# Substitutions in a nanobody against a Pseudomonas HEAT repeat protein

The target is a HEAT repeat domain-containing protein from Pseudomonas, or possibly one domain of it. The site spans helices and loops that mix charged and hydrophobic side chains.

Target sequence: MNIQNKLSLTELESLLKSDNEQELIEALMYAVFNIDESRWIQAKCHELIYSDKSLNIKGLAITCLGHVARIHGAIDKNITIPLLIKLSKDQDLSGRASDALDDIEQFVKNKDIIR

Starting binder, a 120-residue nanobody: EVQLLESGGGEVQPGGSLRLSCAASGFTFADDDMSWYRQAPGKQREWVSVINDDGTTGYAESVKGRFTISRDNAKNTLYLQMSSLRAEDTAVYYCAKYSLSTSSGKVSYWGQGTLVTVKP

All structures and outcomes here are computed predictions, with no experimental measurement behind them. Numbering is sequential along each chain and follows no antibody scheme. Residues belong to the binder unless labelled as the target's.

The binder uses both its framework and its three complementarity-determining regions (CDRs). Each candidate is built from and compared with the baseline, the best design so far.

## 1. Asp33Gln, Val50Trp and Thr57Trp

Asp33 in CDR1 forms a salt bridge with target Lys86. In CDR2, Val50 rests against target Tyr50, and Thr57 grazes target Ile79. The predicted change in binding is a decrease. No reliable binding arrangement emerges; lost charge or added bulk could be responsible.

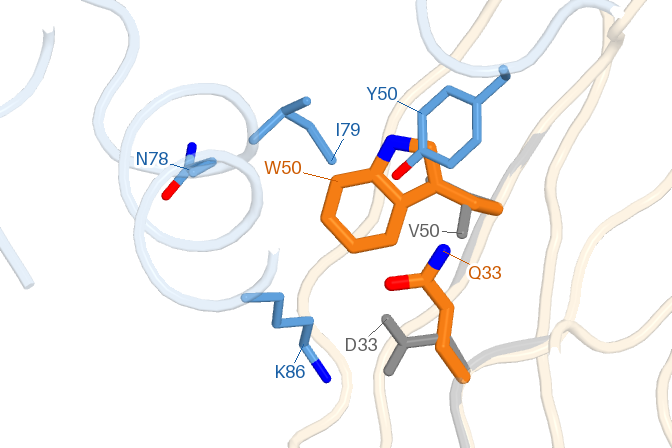
Val50Trp and Asp33Gln overlaid on the earlier pose, with old side chains gray, new ones orange, and target Tyr50, Ile79 and Lys86 blue. Only one of the repeated predictions is pictured each time, with dashes for its possible hydrogen bonds; the description keeps to bonds found in a majority of the models.

## 2. Ser104Thr

Ser104 in CDR3 lies against target Leu55. Should the binder carry threonine here, its affinity is expected to fall. The candidate cannot be placed confidently, leaving the cause unclear.

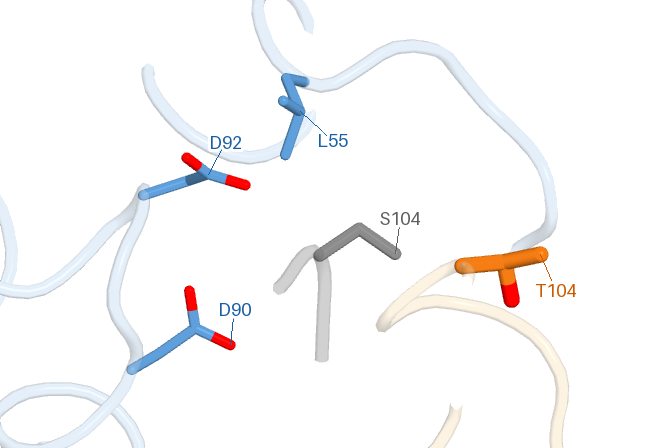
Ser104Thr overlaid on the earlier pose, near target Leu55 and Asp92.

## 3. Lys106Arg

Lys106 in CDR3 just reaches target Lys58. By the model's reckoning, the candidate is a weaker binder than the baseline. Its placement is uncertain, but keeping the positive charge is apparently insufficient.

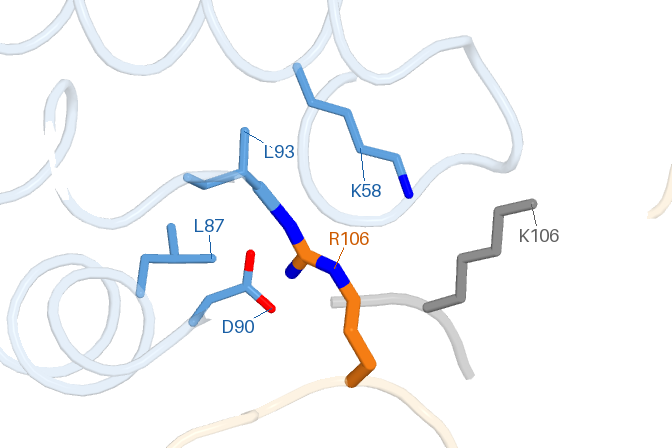
Lys106Arg near target Lys58 and Asp90.

## 4. Gly58Tyr, Tyr98Trp and Leu100Tyr

Gly58 in CDR2 brushes target Ile79, while Tyr98 and Leu100 in CDR3 meet target Tyr50 and Lys86, respectively. This candidate is predicted to bind less tightly. It has no dependable pose, perhaps because three larger side chains crowd the interface.

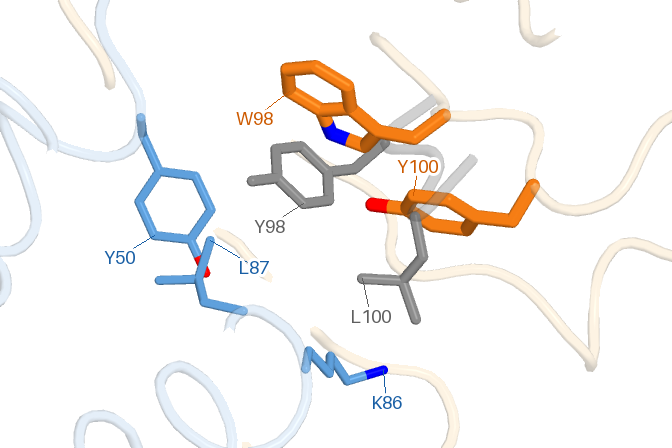
Leu100Tyr and Tyr98Trp overlaid on the earlier pose, near target Tyr50 and Lys86.

## 5. Gly105Ala

Gly105 in CDR3 makes a backbone hydrogen bond to target Asp90. With alanine, the modelled interface is likely worse. No trustworthy structure explains why, and the starting design remains the baseline.

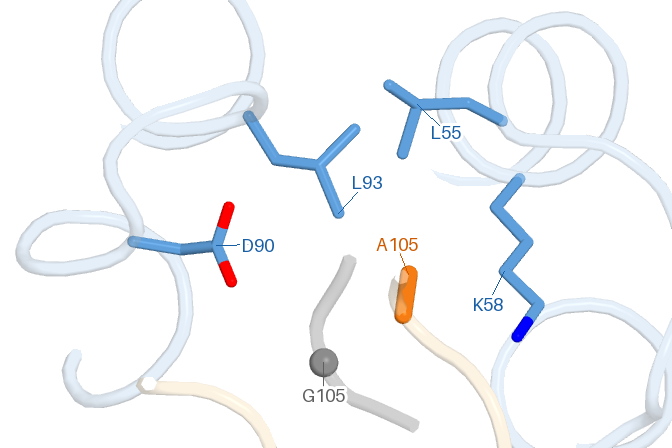
Gly105Ala near target Lys58 and Asp90.

## 6. Thr56Gly

Thr56 in CDR2 sits against target Asn78. Of the two designs, the better predicted binder is by far the candidate, which becomes the baseline.

Gly56 hardly contacts the target, but Asn52 gains a hydrogen bond to the backbone of target Asn78, and Val50 meets target Ile79. Removing the side chain may let CDR2 settle closer, outweighing contacts lost by Ser103 and Ser104.

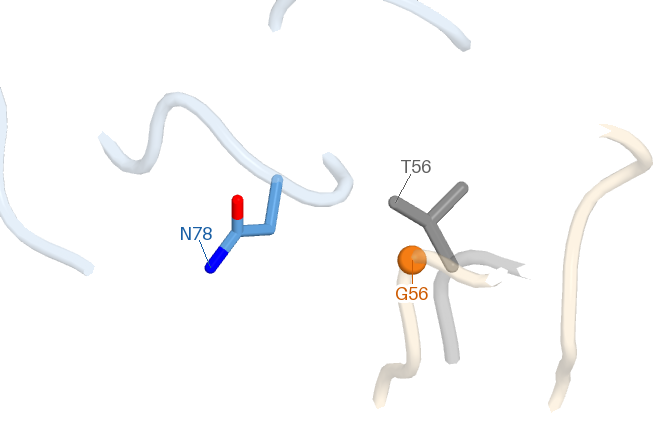
Thr56Gly beside target Asn78.

## 7. Thr102Gly

Thr102 in CDR3 skims target Leu55 and Asp92. Predicted binding is essentially unchanged, so the baseline stays. Gly102 remains peripheral, and a new backbone hydrogen bond from Ser104 to target Asp92 brings no evident benefit.

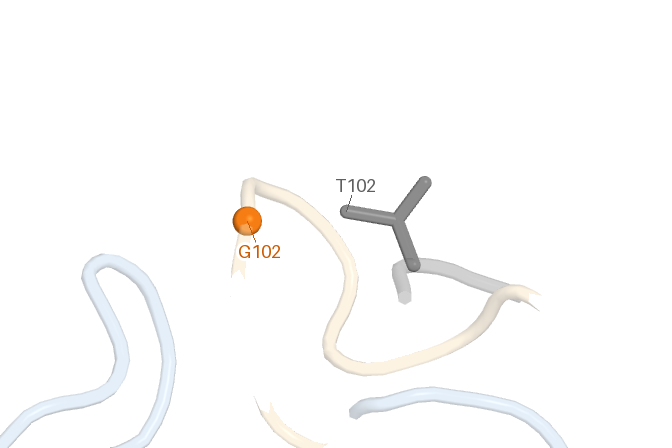
Thr102Gly, with the old binder overlaid on the new pose and no target residue close enough to draw.

## 8. Asn52Ser

Asn52 in CDR2 hydrogen-bonds to the backbone of target Asn78. Should serine replace it, affinity is predicted to fall sharply. No convincing pose emerges; serine may be too short to preserve the bond.

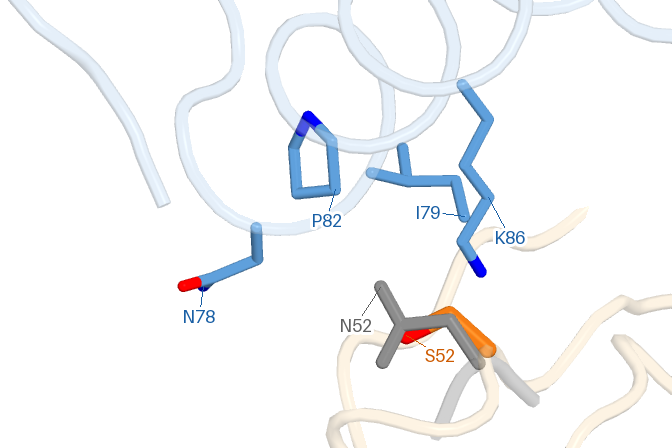
Asn52Ser near target Asn78 and Ile79.

## 9. Ala30Ser, Gly56Asp and Gly105Ala

Ala30 in CDR1 and Gly105 lack steady contacts in this baseline, and Gly56 grazes target Asn78 and Ile79. The model rates the candidate a weaker binder.

Asp56 meets target Asn78, and Ala105 forms a backbone hydrogen bond to target Lys58. Packing lost elsewhere, at target His46, Tyr50 and Lys86, may outweigh these gains.

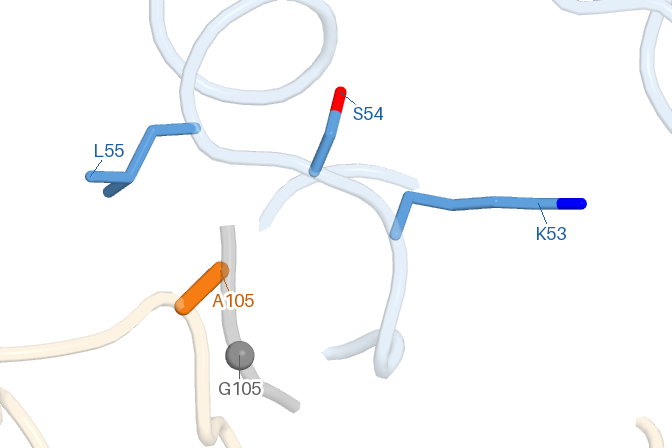
Gly105Ala near target Lys53 and Leu55, with the old binder overlaid on the new pose.

## 10. Leu100Ile

Leu100 now leans on target Leu87. The candidate is computed to bind about as tightly as the baseline and is not kept. Ile100 loses that contact, but Ser104 and Gly105 regain their starting contacts, possibly compensating.

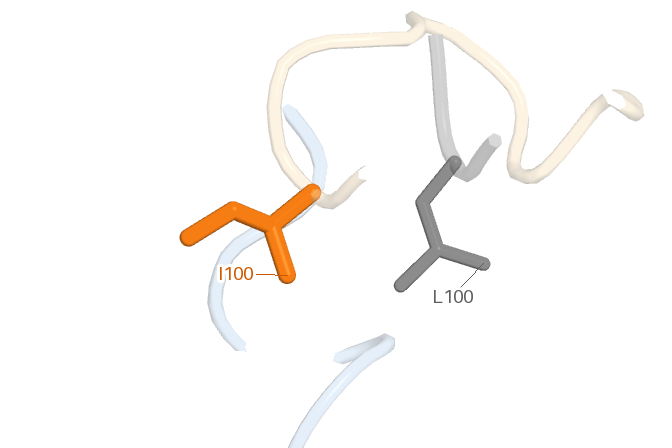
Leu100Ile, with the old binder overlaid on the new pose and no target residue close enough to draw.

## 11. Gly105Leu

Gly105 has no steady partner in the baseline. With leucine, the modelled interface is likely far better, and the substitution is carried forward.

The pose shifts, and Leu105 packs against target Tyr50 while making a backbone hydrogen bond to target Lys58. Alanine made that bond in candidate 9, so leucine's longer hydrophobic reach is the more plausible source of the gain.

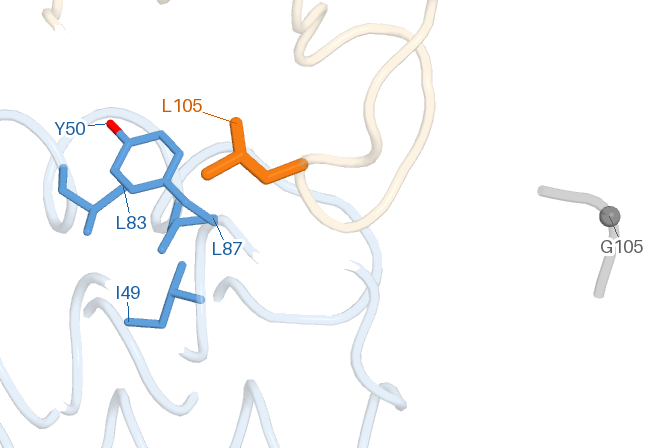
Gly105Leu near target Tyr50 and Leu87, with the old binder overlaid on the new pose.

## 12. Lys106Asp

Lys106 still only brushes target Lys58. Of the two designs, the baseline is much the better predicted binder. Asp106 finds no steady partner despite its complementary charge, and Ser104 loses a backbone hydrogen bond to target Lys58. Since arginine also fared worse, lysine may help position the loop.

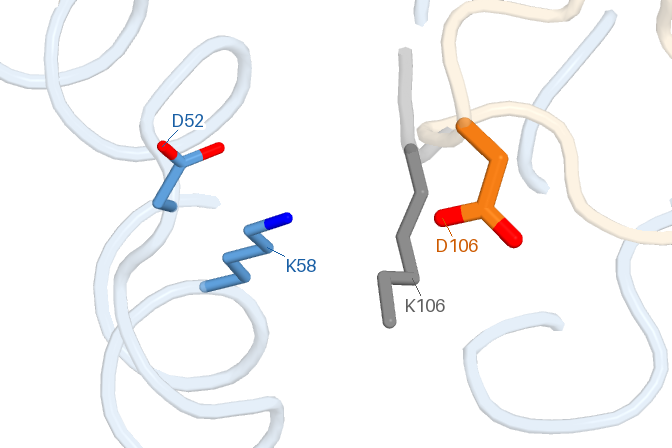
Lys106Asp near target Asp52 and Lys58.

## 13. Tyr98Phe

Tyr98 packs against target Tyr50 and hydrogen-bonds to its backbone. The computed effect on binding is a decrease. Phe98 keeps the packing but loses the bond, and Asp33 also disengages from target Tyr50. The hydroxyl probably helps align this region.

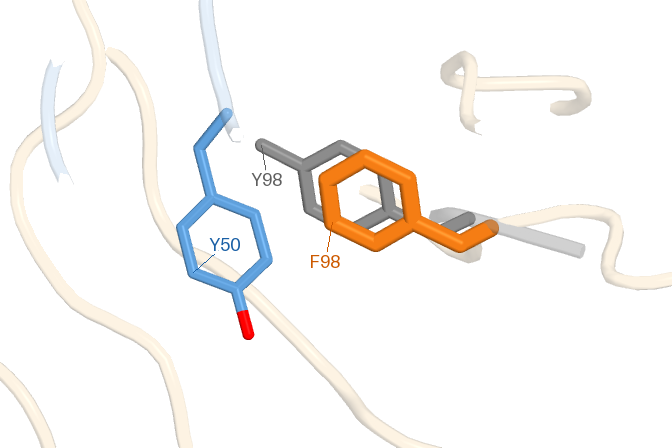
Tyr98Phe beside target Tyr50.

## 14. Gly56Asp, Tyr98Leu and Lys106Arg

Gly56 and Lys106 lightly touch target Asn78 and Lys58, respectively, while Tyr98 holds target Tyr50. Should the binder carry all three substitutions, its predicted affinity falls.

Asp56 gains a salt bridge with target Arg115, but Leu98 lacks tyrosine's hydrogen bond and Asp33 loses contacts. This echoes candidate 13, although no single cause is isolated.

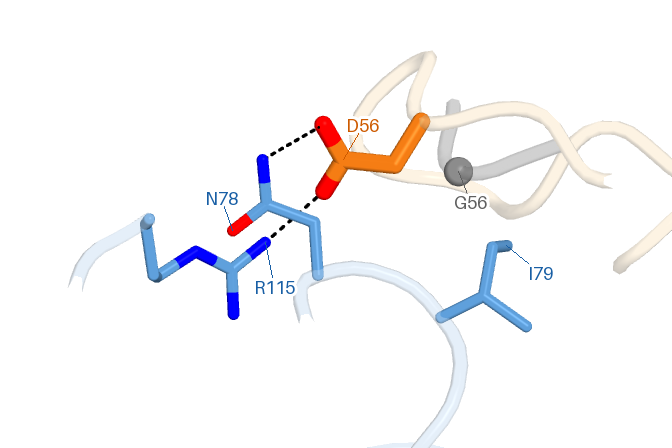
Gly56Asp near target Asn78 and Arg115.

## 15. Asp54Gly, Ser103Glu and Ser104Val

Asp54 in CDR2 grazes target Pro82. Ser103 hydrogen-bonds to target Asp92, and Ser104 makes backbone hydrogen bonds to target Lys58 and Asp90. By the model's reckoning, the candidate binds more strongly, and it becomes the baseline.

Gly54 and Glu103 make little contact, while Val104 nestles against target Lys86, Leu87 and Asp90. Thr102 gains a backbone bond with target Gln91, and framework Glu61 a salt bridge with target Lys44. Valine's packing plausibly helps, but the credit belongs to the set.

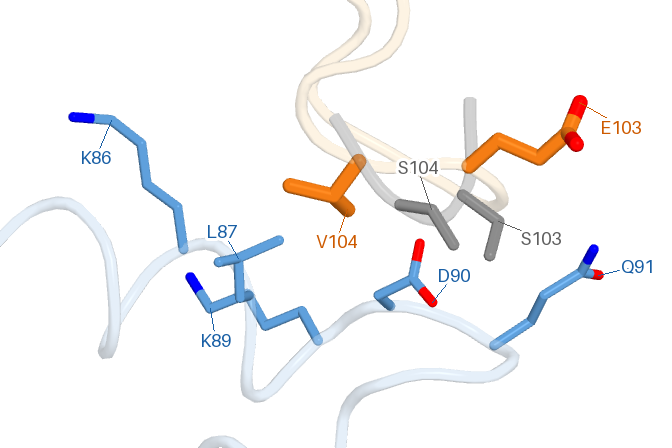
Ser104Val and Ser103Glu near target Leu87, Asp90 and Gln91, with the old binder overlaid on the new pose.

## 16. Val50Tyr, Tyr98Ile and Thr102Asn

Val50 and Tyr98 both contact target Tyr50, and Thr102 bonds with target Gln91. The candidate is predicted to bind far less tightly. The new tyrosine reaches target Ile79, but hydrogen bonds at positions 98 and 102 vanish along with Glu61's salt bridge, probably a greater loss.

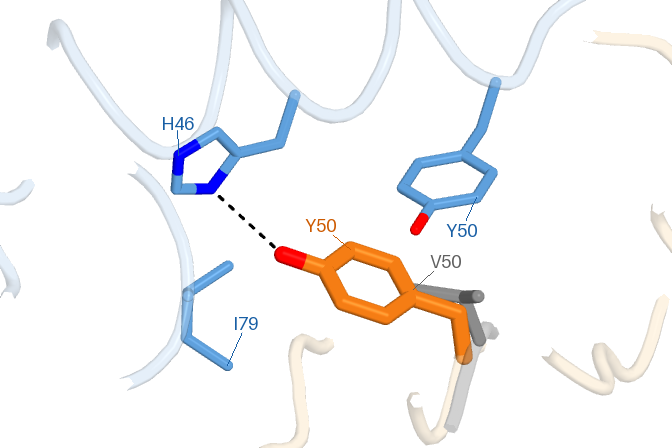
Val50Tyr near target His46, Tyr50 and Ile79.

## 17. Asn52Asp, Gly58Ala and Val104Thr

Asn52 bonds to target Asn78, Gly58 skims target Ile79, and Val104 lies against target Lys86, Leu87 and Asp90. The candidate's modelled interface is likely far worse.

Asp52 and Ala58 both meet target Ile79, but the bond to target Asn78 disappears, perhaps because aspartate lacks asparagine's hydrogen-bond donor. The more polar Thr104 keeps its backbone bond but loses valine's packing. Either loss could contribute.

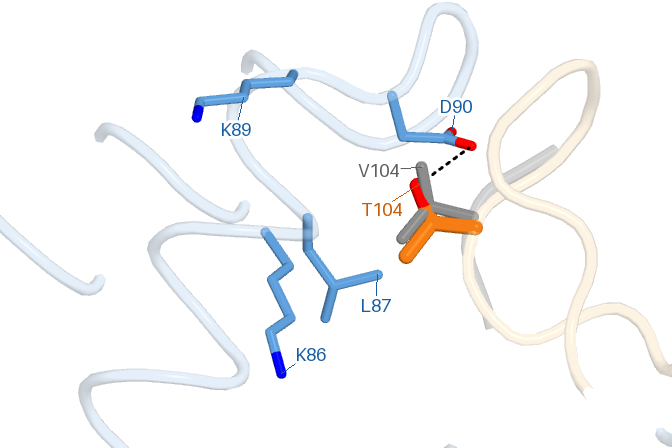
Val104Thr near target Lys86, Leu87 and Asp90.

## 18. Thr102Val

Thr102 rests on target Gln91, and their backbones share a hydrogen bond. Neither design is clearly the better predicted binder, so the baseline stays. Val102 preserves both contacts, suggesting that threonine's hydroxyl is dispensable.

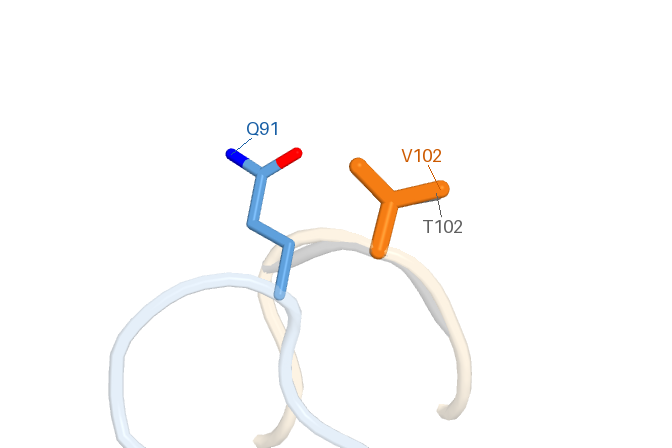
Thr102Val beside target Gln91.

## The resulting design and the target's preferences

The best design is candidate 15, predicted to bind far better than the start. It carries Asp54Gly, Thr56Gly, Ser103Glu, Ser104Val and Gly105Leu.

Final sequence: EVQLLESGGGEVQPGGSLRLSCAASGFTFADDDMSWYRQAPGKQREWVSVINDGGGTGYAESVKGRFTISRDNAKNTLYLQMSSLRAEDTAVYYCAKYSLSTEVLKVSYWGQGTLVTVKP

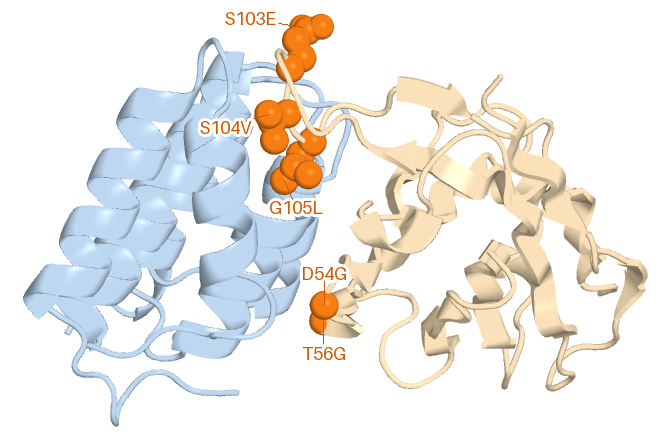
The final complex, with the target pale blue, the binder pale orange and side chains that differ from the start as orange spheres.

The predictions favor surrounding target Tyr50 with the binder's Trp47, Val50, Tyr98 and Leu105, supported by hydrogen bonds from Asp33, Tyr37 and Tyr98. Asp33 and Asp53 supply negative charge opposite target Lys86.

In CDR2, they favor asparagine at 52 to bond with the target's backbone, and glycine at 56, apparently to leave room. In CDR3, they favor tyrosine's ring and hydroxyl at 98, hydrophobic leucine at 105 and lysine at 106. Nonpolar valine seems to suit 104, though that evidence comes from combined substitutions, while 100 and 102 tolerate some change.

The changes to avoid, by these predictions, are shortening Asn52, removing the Tyr98 hydroxyl, putting arginine or aspartate at 106 and, less certainly, adding bulky aromatics to CDR2.